# Minibinder mutations against a Paenibacillus DUF3231 family protein

Target, a DUF3231 family protein from Paenibacillus (possibly one domain of it): MTTIWDTVKSMLGSLTDEEPKPPLHVGEVMSLWTLLTIYEEGQLVYEVALNTTTDPELRHAVENAVKESLEDVQMIKQFLIQESVPLPPVAMAKPDSNPAGIPPGVKFTDEELANFIMGKISACIALCGQSISQCLRTDVSVMLFRSMGRLLQYSAPYRALMRKRGWIKVPPYYYPPGG

Starting binder: SKYRNQMYKDMIIFNTLQAFLAYSPQEKLSLLISSVKVLIAYAKDNGTTKVEELQDLLADFLAKKEAGDVTADEIEEIFAELEVITNEVEAEVN

A model of the two together, with the target as the first chain:
Amino acid sequence: MTTIWDTVKSMLGSLTDEEPKPPLHVGEVMSLWTLLTIYEEGQLVYEVALNTTTDPELRHAVENAVKESLEDVQMIKQFLIQESVPLPPVAMAKPDSNPAGIPPGVKFTDEELANFIMGKISACIALCGQSISQCLRTDVSVMLFRSMGRLLQYSAPYRALMRKRGWIKVPPYYYPPGG
Amino acid sequence: SKYRNQMYKDMIIFNTLQAFLAYSPQEKLSLLISSVKVLIAYAKDNGTTKVEELQDLLADFLAKKEAGDVTADEIEEIFAELEVITNEVEAEVN
């Protein structure tokens, strides 16, 4: 009988590359470079959300997203530097602003912010899955798998908050005929 | 049922694998807490004798998470402890 722990150990043991590792192919480079770009631009979106939101639970969720993504950002950066891949350019940080001072025509609602952030998380999960499918280097696929797992872990309580607030856009439910 | 037990196992495998791959002891602990919550559900659903022991472990892990000072060595001890009790739960179910 194969135990849960035997399965995990087997999976970990299979996640290796022969040395010397091949160079990154263009797809691996593009995937990591794009993911890093999205994460770094995502920090700006989080900064806007923190400067805009008046909902304490959304603020807390965004603050957690900022903290949790920093590890992924740093690990991807270090990997790209080690592989001699130039880093993407990084935009200037946003200054702190008073939410009460934002003109109505440029102020996102909390619902809009939440949906925009969830859309970004969903796009990152999709990118990770697509990118893993084309990896030849196991170390790259593991980095992408780990990032996808973090995004999934974060998205569940984030979606729960959105549901509590009524911010979720629900597709029509399927109702079987004849029931 | 057979499908429900497999779903529990898949979730435990996923969370545990992610914990091994995570970068920091704090992230590893969070993932292991998630794994233990599923293991509790699995143990309960199958009427095992391990539910109370698992609930005590969960309480200990939550306290460590709140304290925010878990070390890499403590994480390795937690992995070893979870291997033992997970195997015991599976032995009772199978």
């Amino acid at each position: 009988m194969t135990t849960i722990w035997d399965t995990v150990k087997s999976m970990l043991g299979s996640l290796t590359d022969e040395e010397p590792k091949p160079p990154l192919h263009v797809g691996e480079v593009m995937s990591l470079w794009t993911l890093l770009t999205i994460y770094e631009e995502g920090q700006l979106v989080y900064e806007v959300a923190l400067n805009t939101t008046t909902d304490p639970e959304l603020r807390h969720a965004v603050e957690n997203a900022v903290k949790e993504s920093l590890e992924d950002v740093q690990m991807i950066k270090q990997f790209l530097i080690q592989e001699s891949v130039p880093l993407p350019p990084v935009a200037m940080a946003k200054p702190d602003s008073n939410p009460a001072g934002i003109p109505p025509g440029v102020k996102f609602t909390d619902e809009e912010l939440a949906n925009f952030i969830m859309g970004k998380i969903s796009a990152c999960i999709a990118l990770c899955g697509q990118s893993i499918s084309q990896c030849l280097r196991t170390d790259v696929s593991v980095m992408l798998f780990r990032s996808m797992g973090r995004l999934l872990q974060y998205s569940a309580p984030y979606r729960a908050l959105m549901r509590k607030r009524g911010w979720i856009k629900v597709p029509p439910y399927y109702y079987p005929p004849g029931g | 049922s057979k499908y429900r037990n497999q779903m529990y196992k898949d979730m435990i495998i996923f969370n545990t694998l992610q914990a091994f791959l995570a970068y920091s002891p704090q992230e590893k602990l969070s993932l292991l807490i998630s794994s233990v919550k599923v293991l509790i559900a699995y143990a309960k659903d199958n009427g095992t004798t391990k539910v109370e022991e698992l609930q005590d472990l969960l309480a200990d892990f939550l306290a460590k998470k709140e304290a925010g000072d878990v070390t890499a060595d403590e994480i390795e001890e937690i992995f070893a402890e979870l291997e033992v009790i997970t195997n015991e739960v599976e032995a009772e179910v199978n």

All structures and binding changes described here were computational predictions, not measurements.

## Step 1: Leu31→Asn

Against the starting design, Leu31→Asn was predicted to make a better binder, and it became the incumbent. Leu31, on helix 2, had rested against the target's Gln153, whereas Asn hydrogen-bonded to it, probably a better match for a polar amide. Binder Asn15 and Phe14 also engaged Gln153, although binder Gln18 lost its hydrogen bond to the backbone of target Phe145.

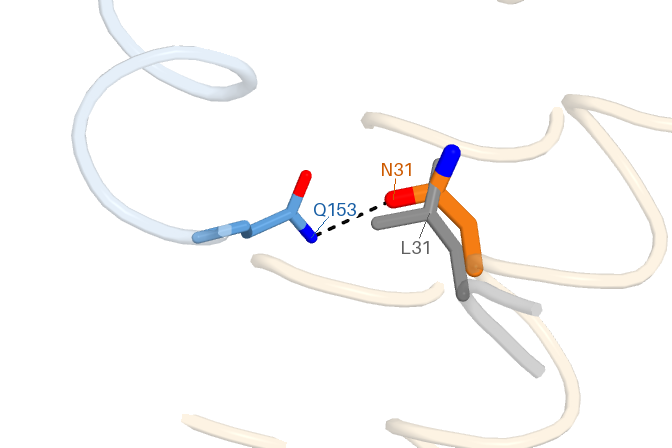
Leu31→Asn beside target Gln153, with the old side chain gray, the new one orange and target residues blue. Each close-up shows one of several predicted models, with close polar atoms joined by dashes; the discussion ignores those that don't recur across predictions.

## Step 2: Ile12→Tyr/Phe14→Leu/Leu82→Trp

With Ile12→Tyr/Phe14→Leu/Leu82→Trp in place, the binder appeared to fall far short of the incumbent. Tyr12 and Trp82 kept their predecessors' target partners, Ile4 and Trp5 respectively, while position 14 traded target Gly149 and Gln153 for Phe145. Binder Thr16 and Phe79 lost touch with Trp5. The bulkier residues may have disturbed that packing, but no single mutation could be blamed.

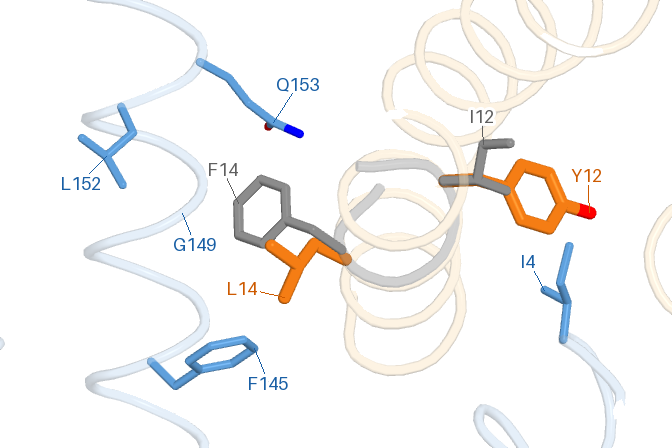
Phe14→Leu and Ile12→Tyr with target Ile4, Phe145, Gly149 and Gln153.

## Step 3: Gln18→Met

Gln18→Met raised predicted affinity and was carried forward. In the incumbent, this helix 1 glutamine had touched target Gly149 and hydrogen-bonded to the backbone of Arg146. Met gave up the bond and lay across Arg146, Gly149 and Arg150. Glycine leaves a shallow hollow on a helix, which a flexible, nonpolar side chain plausibly filled better.

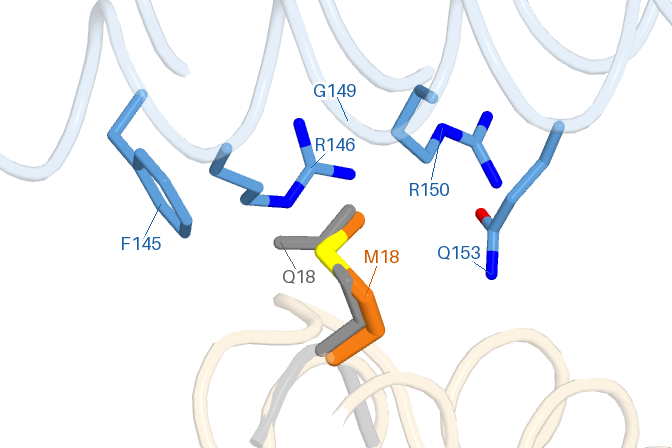
Gln18→Met near target Arg146, Gly149 and Arg150.

## Step 4: Ile13→Leu

Ile13→Leu was predicted to leave binding about the same, so the incumbent stayed. On helix 1, Leu kept isoleucine's contacts with target Ile4, Thr7 and Val8 but not Met11. This largely hydrophobic patch seemed to accept either isomer.

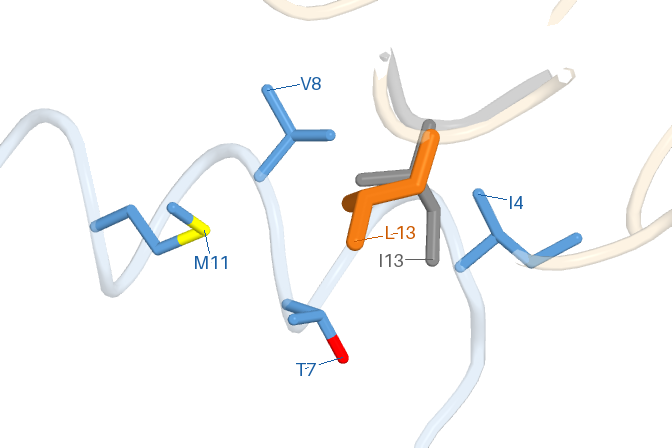
Ile13→Leu with target Ile4, Thr7, Val8 and Met11.

## Step 5: Met18→Ala

With Met18→Ala, the modelled binder badly underperformed the incumbent. Ala made no lasting contact where Met had covered target Arg146, Gly149 and Arg150, and binder Phe14 shifted from Gly149 and Gln153 to Phe145. A methyl group was probably too short to fill the site.

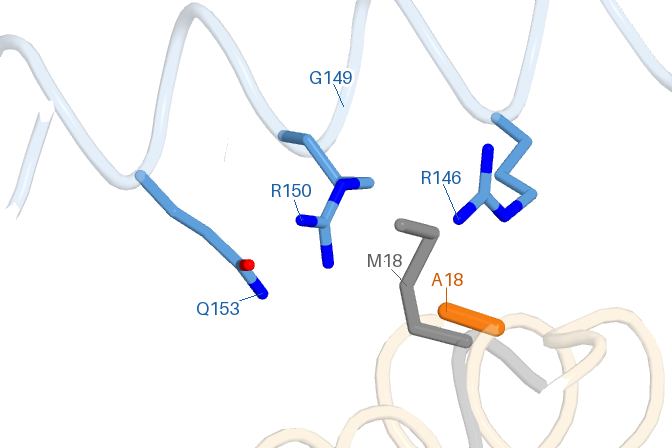
Met18→Ala near target Arg146, Gly149 and Arg150.

## Step 6: Phe20→Val/Tyr23→Gln/Glu27→Asp

Phe20→Val/Tyr23→Gln/Glu27→Asp lowered predicted affinity and was dropped. On helix 1, Val20 still reached target Leu12 but no longer Trp5 or Val8. In the following loop, Gln23 kept target Met75 and lost Arg146. Asp27, on helix 2, preserved the salt bridges to target Arg146 and Arg150 and remained near the like-charged Glu71. Lost aromatic packing was a likely cause, though the mutations were not tested separately.

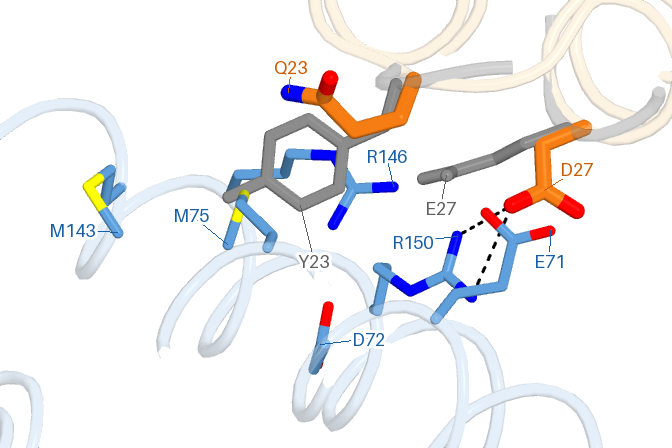
Glu27→Asp and Tyr23→Gln with target Glu71, Met75, Arg146 and Arg150.

## Step 7: Phe14→Tyr/Met18→His/Glu90→Asn

Against the incumbent, Phe14→Tyr/Met18→His/Glu90→Asn was predicted to give a much poorer binder. The variant could not be placed reliably on the target, so its contacts offered no explanation. Previously, Phe14 and Met18 had shared the surface around target Gly149, while Glu90, on helix 4, had engaged target Thr3 and Ile4.

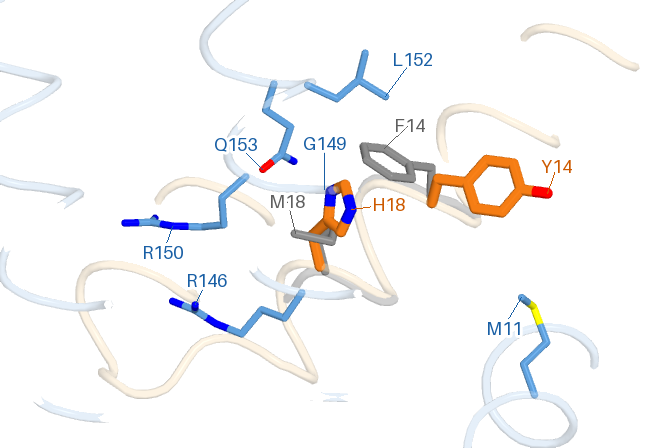
Met18→His and Phe14→Tyr laid onto the incumbent's pose, near target Arg146, Gly149, Arg150 and Gln153.

## Step 8: Glu90→Gln

With Glu90→Gln, the binder appeared to match the incumbent, which was retained. Like Glu, Gln sat against target Thr3 and Ile4 and hydrogen-bonded to the Ile4 backbone. A neutral amide can accept a hydrogen bond too, so the negative charge seemed dispensable.

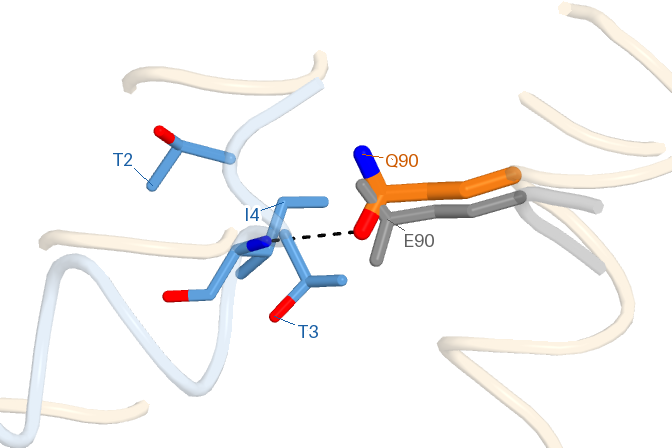
Glu90→Gln beside target Thr3 and Ile4.

## Step 9: Met18→Tyr

Met18→Tyr sharply lowered predicted affinity and was discarded. Tyr touched target Phe145, Arg146 and Gly149 and hydrogen-bonded to the backbones of Phe145 and Gly149. However, it lost methionine's contact with Arg150, and binder Phe14 came away from Gly149 and Gln153, as it had with Ala18. The rigid ring probably fitted too poorly for the new bonds to compensate.

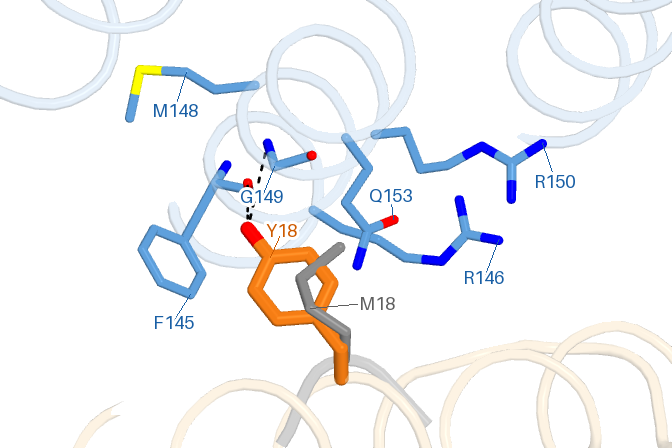
Met18→Tyr with target Phe145, Arg146, Gly149 and Arg150.

## Step 10: Glu83→Leu

Glu83→Leu was predicted to leave the binder essentially unchanged and was not kept. On helix 4, Leu still lay against target Trp5 but could not form glutamate's salt bridge to target Lys9, and binder Leu82 lost contact with Trp5. The salt bridge apparently contributed little.

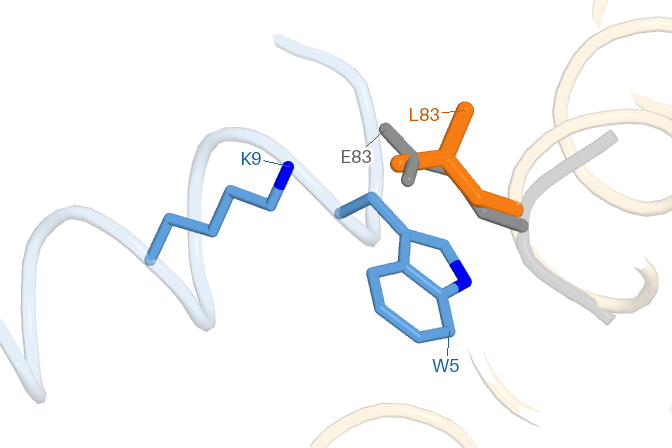
Glu83→Leu beside target Trp5 and Lys9.

## Step 11: Glu90→Ala

Carrying Glu90→Ala, the binder was expected to underperform the incumbent. Ala lost both the packing on target Thr3 and Ile4 and the backbone hydrogen bond. Backbone NH groups at the start of a helix lack partners within it, so leaving that of Ile4 without an acceptor may have been the cost.

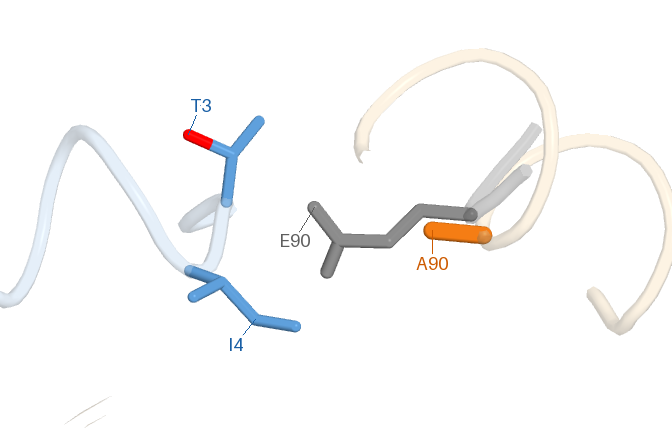
Glu90→Ala beside target Thr3 and Ile4.

## Step 12: Glu90→Asp

Glu90→Asp kept predicted affinity level, and the incumbent stood. Though shorter, Asp still reached target Thr3 and Ile4 and made the backbone hydrogen bond. Taken with Gln and Ala, this suggested that an acceptor within reach mattered more than exact length or charge.

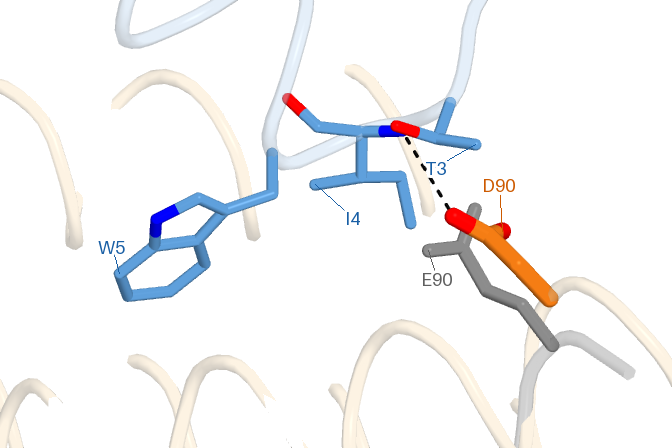
Glu90→Asp with target Thr3, Ile4 and Trp5.

## Step 13: Glu83→Lys

Against the incumbent, Glu83→Lys was predicted to bind about equally well and was set aside. Reversing the charge removed the salt bridge to target Lys9, but the contact with Trp5 persisted. Glu, Leu and Lys all have aliphatic carbons to lay against a ring, which may explain the tolerance.

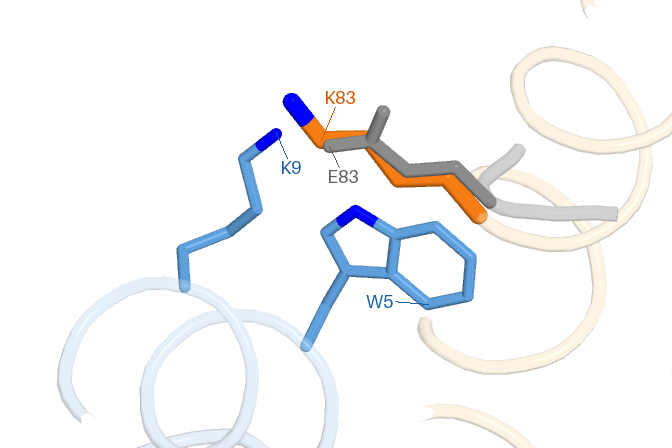
Glu83→Lys beside target Trp5 and Lys9.

## Step 14: Leu82→Met

With Leu82→Met, the modelled binder was on a par with the incumbent, which remained. Met took over leucine's contact with target Trp5 from helix 4, one hydrophobic side chain apparently serving as well as the other. The salt bridge from binder Glu83 to target Lys9 disappeared, again without evident cost.

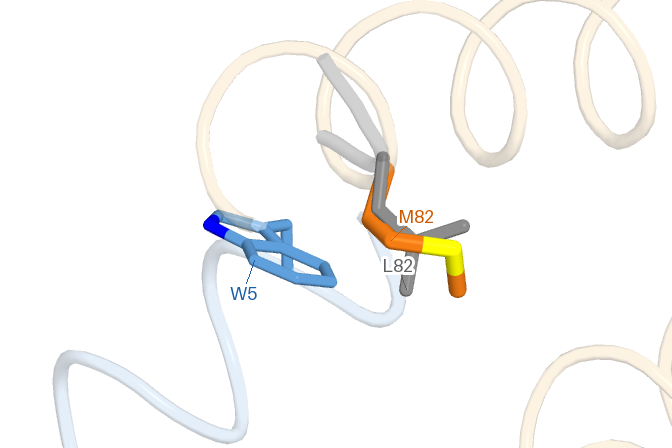
Leu82→Met beside target Trp5.

## Step 15: Ile13→Phe/Thr16→Arg/Leu17→Phe

Ile13→Phe/Thr16→Arg/Leu17→Phe cut predicted affinity steeply and was rejected. No dependable binding arrangement emerged. The original helix 1 residues had covered a mostly nonpolar target surface: Ile13 from Ile4 to Met11, Thr16 on Trp5 and Val8, and Leu17 on Leu12 and Phe145. Enlarging them all and adding a charge may have overcrowded it.

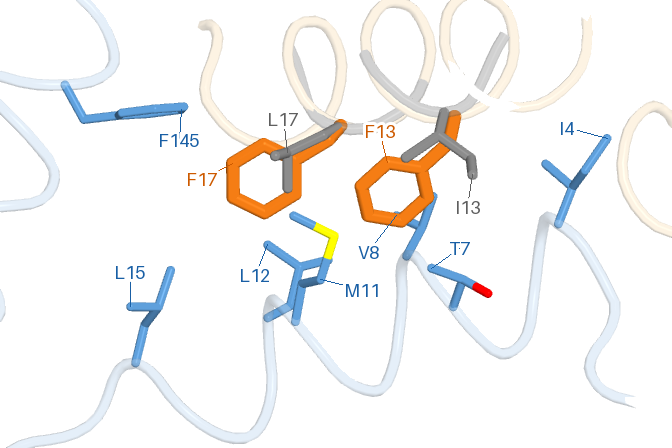
Ile13→Phe and Leu17→Phe laid onto the incumbent's pose, with target Ile4, Val8, Met11, Leu12 and Phe145.

## Step 16: Leu17→Phe/Leu82→Val/Asn94→Arg

Leu17→Phe/Leu82→Val/Asn94→Arg was predicted to improve on the incumbent, and replaced it. Phe17 kept target Leu12 and Phe145 and added Val8, Met11 and Leu15. Val82 stayed on target Trp5. At the binder's C-terminus, Asn94 had rested on target Met1, whereas Arg only grazed Met1 and Thr3. Binder Glu27 lost its salt bridge to target Arg150.

The ring's wider hydrophobic contact was the likeliest source of the gain, though it was never tested alone. Its success here suggested that the trouble in step 15 involved Phe13 or Arg16, alone or combined with Phe17.

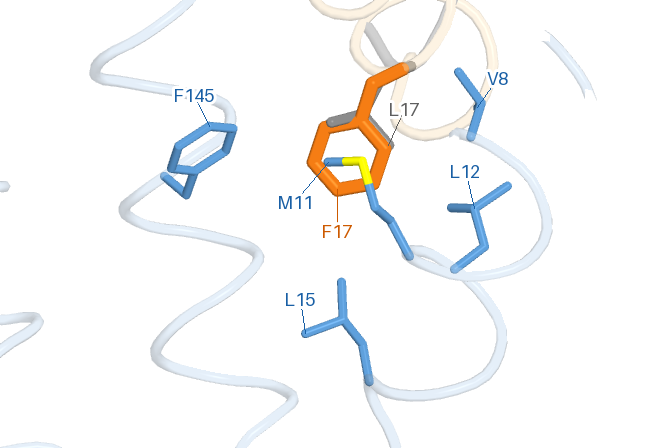
Leu17→Phe with target Val8, Met11, Leu12, Leu15 and Phe145.

## The best design

The best design carried Leu17→Phe/Gln18→Met/Leu31→Asn/Leu82→Val/Asn94→Arg. It was predicted to bind far better than the starting design, with a confidently modelled interface.

Final binder: SKYRNQMYKDMIIFNTFMAFLAYSPQEKLSNLISSVKVLIAYAKDNGTTKVEELQDLLADFLAKKEAGDVTADEIEEIFAEVEVITNEVEAEVR

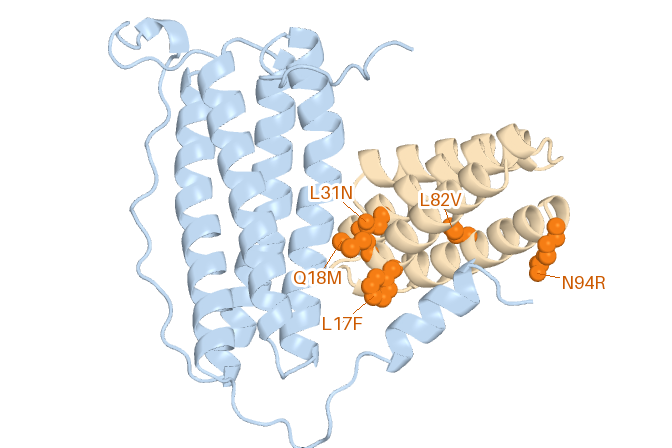
The final complex, with the target pale blue, the binder pale orange and side chains that differ from the start shown as orange spheres.

## What this target wanted from a binder

The predictions favored a largely hydrophobic face on binder helix 1. Ile or Leu at 13, Thr16, Phe17 and Phe20 covered the target's N-terminal helix, with Phe17 also reaching Phe145. Position 18 did best with flexible, nonpolar Met over target Gly149, with Phe14 alongside. Gln ranked lower there, and Ala and Tyr far lower.

Around that core, the predictions favored Asn31 as a polar partner for target Gln153, and a hydrogen-bond acceptor at 90 (Glu, Gln or Asp) for the backbone of target Ile4. Binder Tyr23 and Glu27 held target Arg146, though neither was tested alone. Beside target Trp5, position 82 accommodated Leu, Met or Val, and the charge at 83 made little difference.

The changes to avoid were a tiny or aromatic side chain at 18, removing the acceptor at 90 and, on the weaker evidence of combined mutations, replacing the rings at 20 and 23 or crowding large residues into 13, 16 and 17 together.